The target is the divalent-cation tolerance protein CutA from Alphaproteobacteria.

Target sequence: MRVLEIWINCPDDETADSIAESLIDLRLAACANKHQPVESSYRWKGNIEFEPEIPLVVKTREDLFDKIVEAVRSIHPYETPSILGVPVEFVNADYRDWVLAETS

Starting binder sequence: GEEEEEVLRVGRRLVDEARRFLKRAKAASRLGDVGGIRRAYEALIAVLEGIYRNSGPIAQRIVARQAARARRTYERLLAEQ

All structures and outcomes here are computed predictions, and none has been measured in an experiment.

## Mutant 1: E4R and R12K

In the binder's first helix, E4 touches target L26 and forms a salt bridge with target K67, while R12 rests on target I75. What do E4R and R12K do together?

Result: Predicted affinity stays about the same. Both packing contacts survive, although R4 now puts a positive charge near target K67. The original salt bridge therefore seems dispensable. Neither mutation is kept.

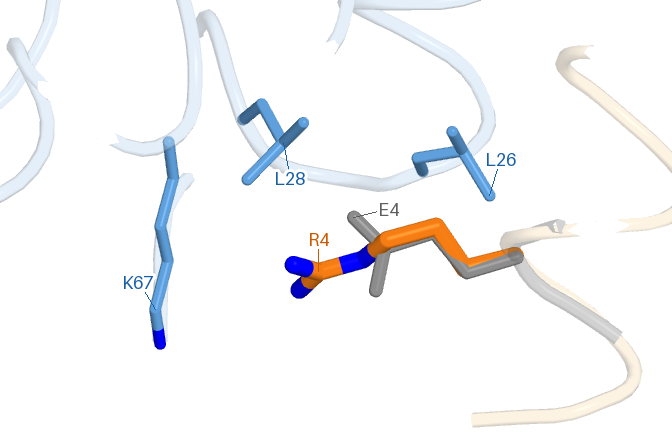
E4R with target L26, L28 and K67, showing the old side chain in gray, the new one in orange and target residues in blue. The close-ups each come from a single predicted structure, whose polar contacts are dashed; the description keeps to bonds found in a majority of the models.

## Mutant 2: I58M and R61G

In the binder's third helix, I58 lies against target D25, which R61 only grazes. How does the design fare with I58M and R61G?

Result: The pair is computed to be unfavorable and is dropped. M58 reaches target D25 and L26, while G61 makes no lasting contact. Glycine may loosen the helix, but its effect cannot be separated from methionine's.

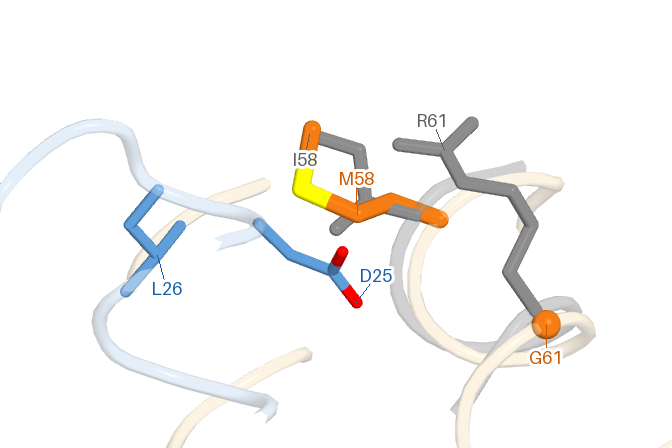
I58M and R61G with target D25 and L26.

## Mutant 3: E4I and L22E

Binder E4 contacts target L26 and K67, and farther along the first helix, L22 leans on target E14. What follows from E4I and L22E?

Result: Predicted affinity falls sharply, and the binder can no longer be placed reliably. Repulsion between the new glutamate and target E14 is a plausible cause, though E4I may contribute.

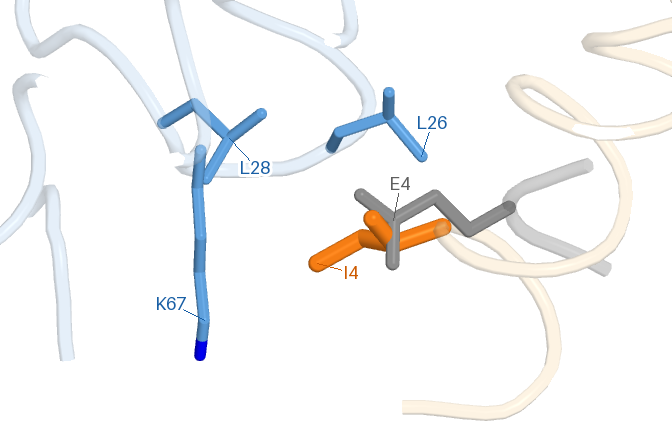
E4I with target L26, L28 and K67.

## Mutant 4: G11Y and R69N

The backbone of binder G11, in the first helix, hydrogen-bonds to target S18. In the third, R69 forms salt bridges with target D17 and E21. What happens with G11Y and R69N?

Result: The pair is expected to reduce affinity greatly. Y11 touches target S18, E21, S22 and I75 and hydrogen-bonds to D25, but binder V7 and I62 lose target S22, and binder I58 loses target D25. N69 merely brushes target E21. The ring probably wedges the helices away from the target, and the lost salt bridges may add to the cost.

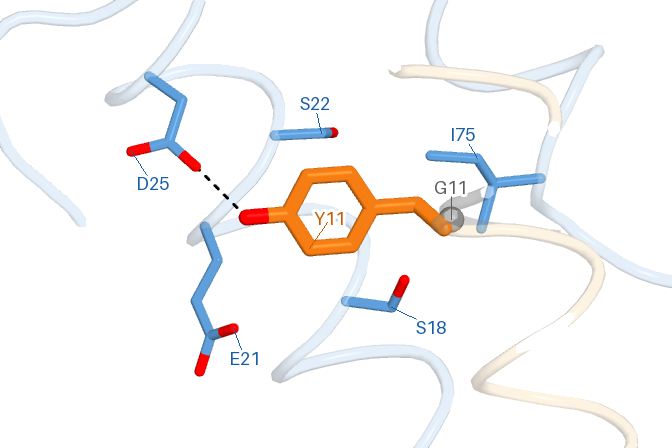
G11Y with target S18, E21, S22, D25 and I75.

## Mutant 5: R19S

Binder R19, in the first helix, forms a salt bridge with target D12. What does R19S do?

Result: Predicted affinity is essentially unchanged, and R19 stays. Serine only skims target D12 and E14, so the bridge apparently adds little here, perhaps because water competes for the charges.

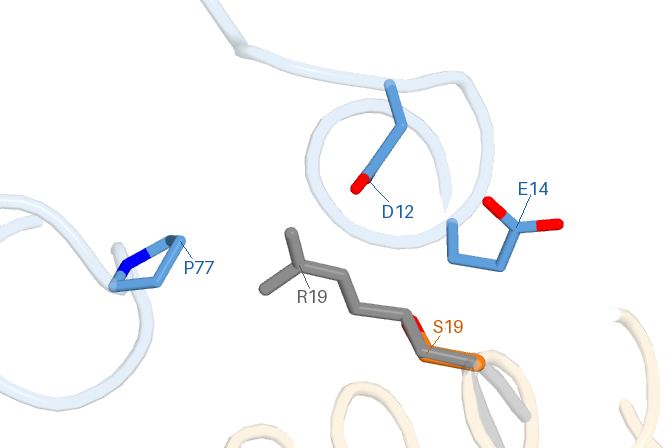
R19S with target D12, E14 and P77.

## Mutant 6: K23D

Binder K23, in the first helix, has no stable contact with the target. What comes of reversing its charge with K23D?

Result: The mutation is computed to be roughly neutral and is not kept. D23 also stays clear of the target, which may be why.

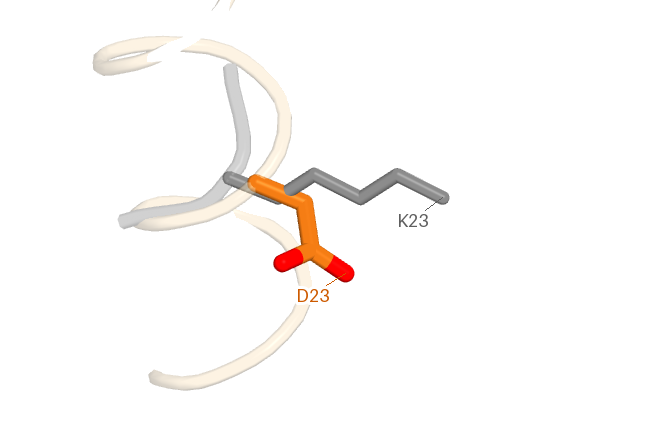
K23D, with no target residue near enough to draw.

## Mutant 7: I58D and R61F

Binder I58 rests on target D25, and R61 touches it lightly. How do I58D and R61F affect the design?

Result: They are computed to be strongly unfavorable, and no dependable binding arrangement emerges. Aspartate would put a negative charge beside target D25, while phenylalanine removes a nearby positive one, so both could contribute.

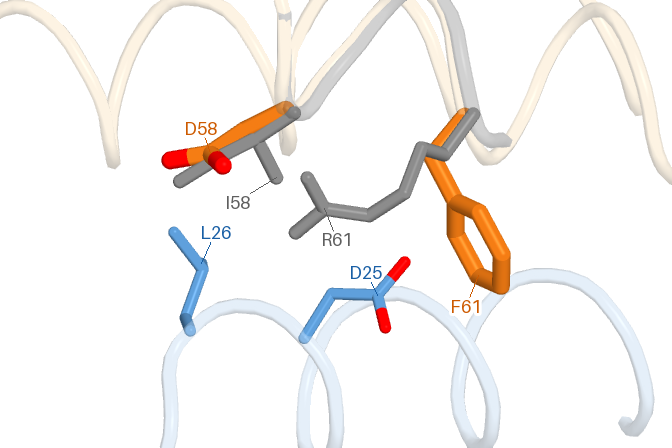
I58D and R61F, overlaid on the earlier design's pose, with target D25 and L26.

## Mutant 8: I62R and R65Y

In the third helix, binder I62 sits against target E21, S22 and D25, and R65 forms salt bridges with both of those acids. What is the effect of I62R with R65Y?

Result: Predicted affinity falls steeply, leaving the binder's position uncertain. Tyrosine cannot form salt bridges, and an arginine at position 62 may fit too poorly to replace them.

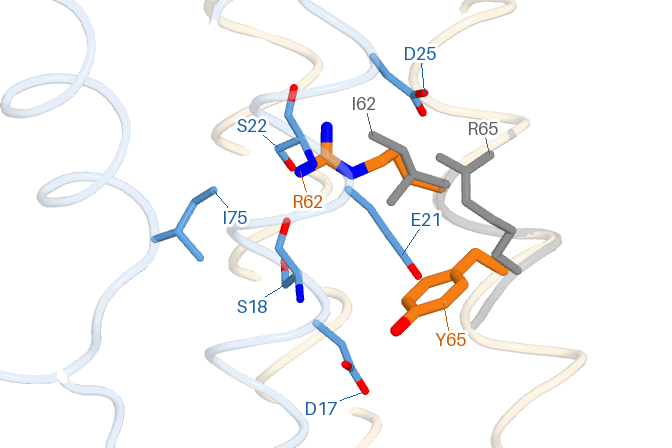
I62R and R65Y, overlaid on the earlier design's pose, with target D17, S18, E21, S22, D25 and I75.

## Mutant 9: V15L

Binder V15, in the first helix, lightly touches target E14, T15, S18 and I75. What does the extra carbon of V15L do?

Result: This single mutation is expected to reduce affinity greatly. L15 presses against target E14, T15 and I75, but binder A18 loses target E14 and binder I62 loses target S22. Leucine seems to prop the interface open, so a light contact need not mean spare room.

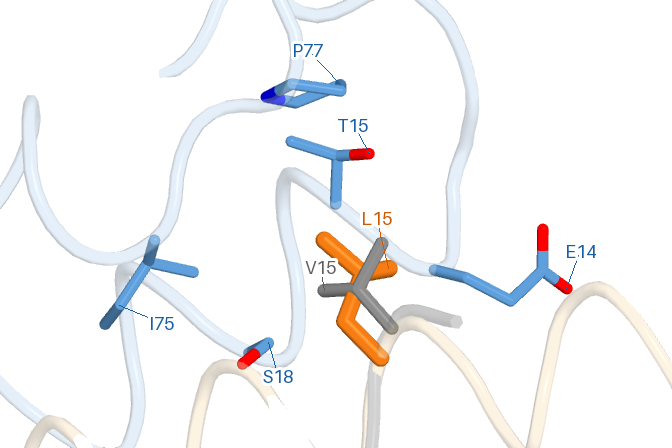
V15L with target E14, T15, S18, I75 and P77.

## Mutant 10: I37M and G56S

Binder I37 lies in the second helix and G56 in a loop, neither in steady contact with the target. What do I37M and G56S change?

Result: Predicted affinity falls. Neither new residue engages the target, so the contacts do not explain the outcome.

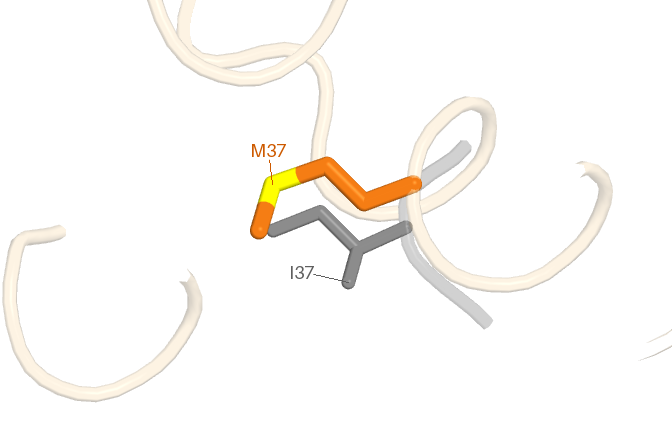
I37M, with no target residue near enough to draw.

## Mutant 11: R19D and L22K

Binder R19 pairs with target D12, and binder L22 lies on target E14. How does the design respond to R19D and L22K?

Result: The combination is computed to be unfavorable, so the starting sequence remains the best design so far. K22 gains a salt bridge with target E14, and binder V15 settles against target T15, but D19 sits close to target D12. That repulsion may outweigh the gains.

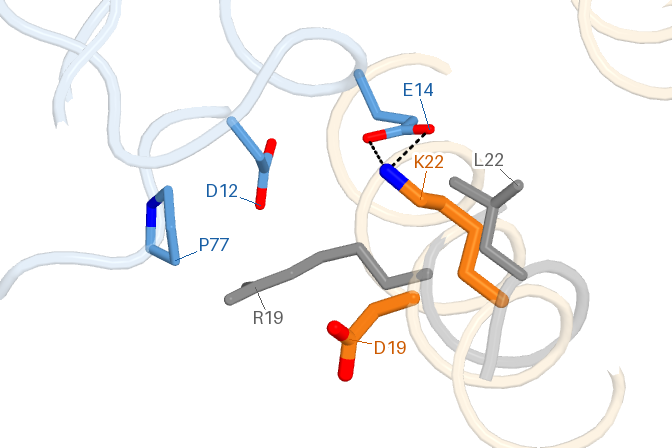
R19D and L22K with target D12, E14 and P77.

## Mutant 12: E4T and L22R

Binder E4 touches target L26 and pairs with target K67, while binder L22 meets target E14. What happens with E4T and L22R?

Result: Predicted affinity rises, and both mutations are carried forward. T4 keeps the contact with target L26 but gives up the salt bridge. R22 both rests on target E14 and forms a salt bridge with it, and binder R19 now touches that glutamate too. Matching its charge is a likely benefit, although neither mutation is tested alone.

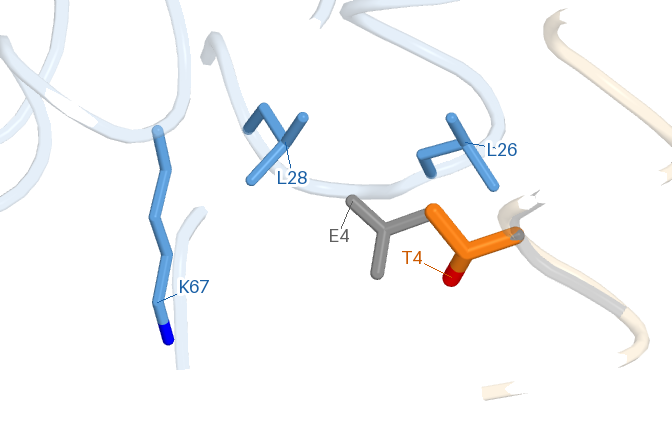
E4T with target L26, L28 and K67.

## Mutant 13: R12K and I62M

In the best design so far, R12 contacts target I75, and I62 contacts target S22 and D25. What do R12K and I62M do?

Result: They are expected to reduce affinity and are dropped. K12 still meets target I75, but M62 scarcely reaches target S22 and D25. Since R12K is tolerated in mutant 1, looser packing by the flexible methionine is the likelier cause.

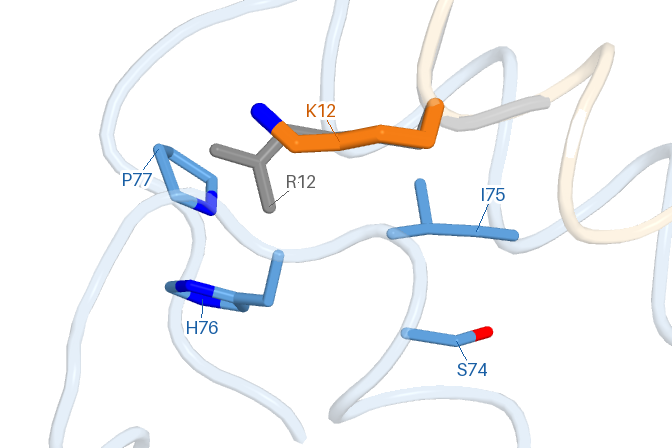
R12K with target S74, I75, H76 and P77.

## Mutant 14: V15N and R22H

Binder V15 grazes target E14, T15, S18 and I75, and binder R22 pairs with target E14. How do V15N and R22H fare?

Result: The pair is computed to be highly unfavorable, with no trustworthy placement of the binder. Asparagine may bury a polar group in a tight space, and histidine, being mostly uncharged, would probably lose the salt bridge.

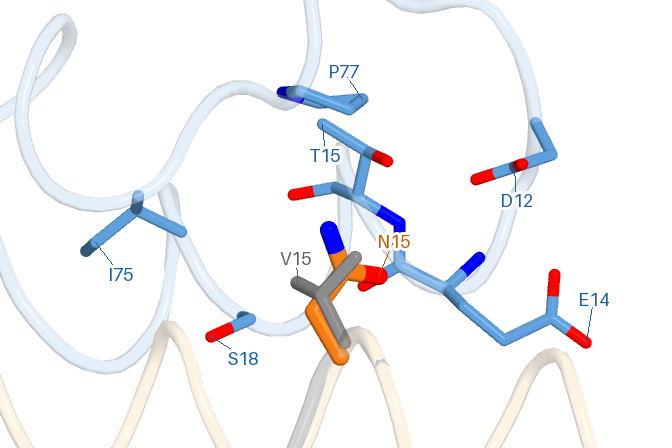
V15N, overlaid on the earlier design's pose, with target D12, E14, T15, S18, I75 and P77.

## Mutant 15: R19N and R69H

Binder R19 pairs with target D12 and touches target E14, while binder R69 bridges target D17 and E21. What follows from R19N and R69H?

Result: Predicted affinity falls a long way, and the complex cannot be modelled with confidence. Because R19S matters little in the starting design, suspicion rests more on the loss of R69, though this mutant does not isolate it.

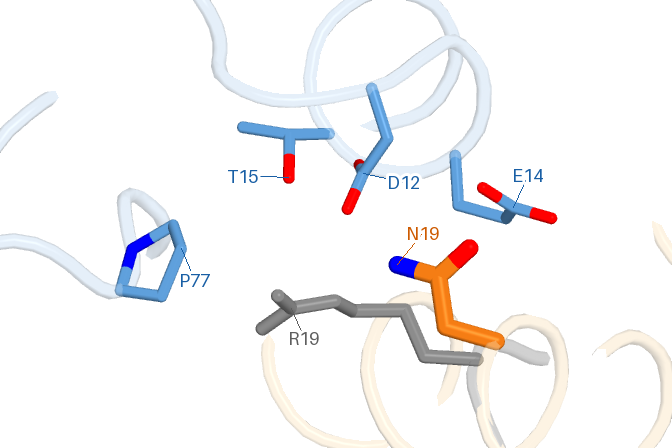
R19N, overlaid on the earlier design's pose, with target D12, E14, T15 and P77.

## Mutant 16: K23D and K26E

Binder K23 and K26, both in the first helix, make no lasting target contact. What happens when K23D and K26E reverse both charges?

Result: The pair is expected to enhance affinity and is carried forward. Neither new residue holds a contact with the target, so the interface offers no direct explanation. K23D alone is neutral in the starting design, which hints at a role for K26E or for the combination.

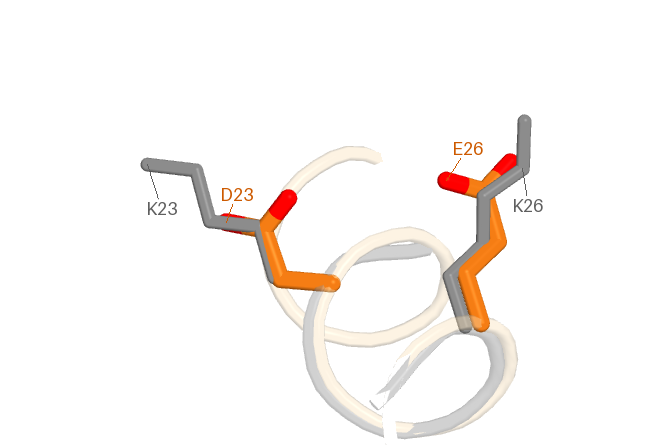
K23D and K26E, with no target residue near enough to draw.

## Mutant 17: A18R

Binder A18, in the first helix, sits against target E14. What does the much longer side chain of A18R do?

Result: The mutation is computed to be favorable and joins the best design so far. R18 keeps the contact with target E14 and adds a salt bridge to target D17. Binder R19 now touches target P77, while binder Q66 meets target S18 and hydrogen-bonds to target E21. Arginine's reach and charge appear to suit this acidic patch.

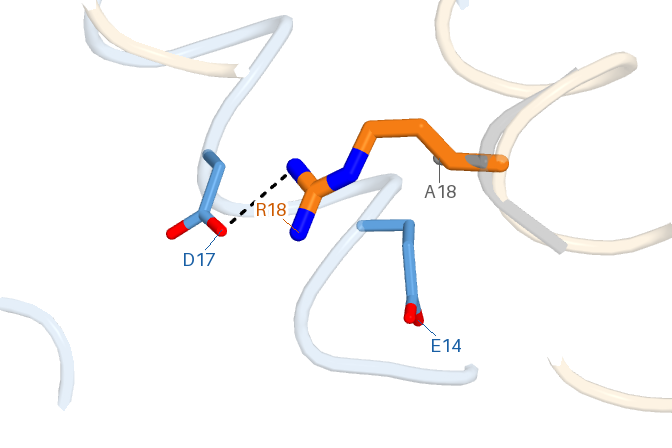
A18R with target E14 and D17.

## Mutant 18: R12K and A46R

Binder R12 lies on target I75, while A46, in the second helix, has no stable target contact. What is the effect of R12K with A46R?

Result: Predicted affinity holds about level, and neither mutation is kept. K12 touches target S74 and I75, binder Q66 gains target D17, and R46 stays off the interface. The added contacts apparently count for little.

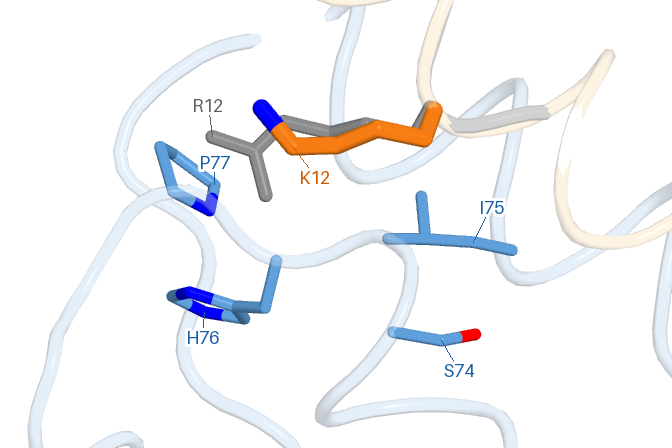
R12K with target S74, I75, H76 and P77.

## The final design

The best design overall is mutant 17, which carries E4T, A18R, L22R, K23D and K26E. Its interface is modelled with confidence, and its predicted affinity is far above that of the start.

Final binder sequence: GEETEEVLRVGRRLVDERRRFRDRAEAASRLGDVGGIRRAYEALIAVLEGIYRNSGPIAQRIVARQAARARRTYERLLAEQ

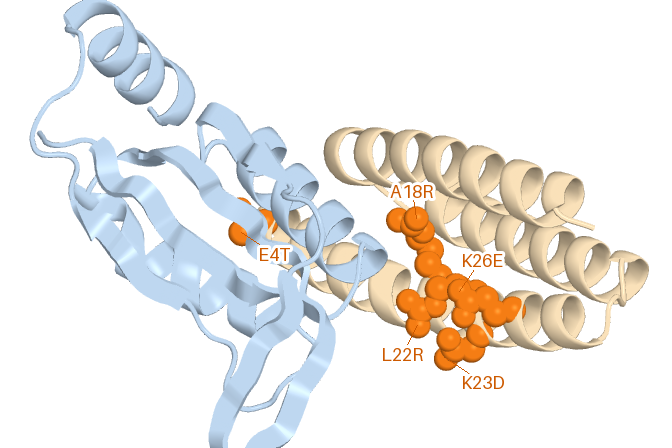
The whole final complex, with the target in pale blue, the binder in pale orange and side chains that differ from the start as orange spheres.

## What this target wants

The predictions favor long, positive side chains facing the target's acidic D12, E14, D17, E21 and D25. The binder supplies R18, R19 and R22 from its first helix and R65 and R69 from its third, with Q66 adding a hydrogen bond. Only R18 shows its benefit in isolation, and R19 is replaceable by serine in the starting design. Off the interface, acids at binder positions 23 and 26 are favored together, for unclear reasons.

The predictions also favor keeping the close fit around target S18, S22, L26, A71 and I75. That means hydrophobic V7 and L8 on the binder, glycine at 11, a compact valine at 15, and the isoleucines at 58 and 62 that lie along target D25. Binder positions 4 and 12 seem more permissive.

The changes to avoid, mostly inferred from paired mutations, are added bulk at binder positions 11 and 15, acids at 19, 22 or 58, and the loss of R65 or R69. New contacts at one position are a poor guide when they cost neighboring residues theirs.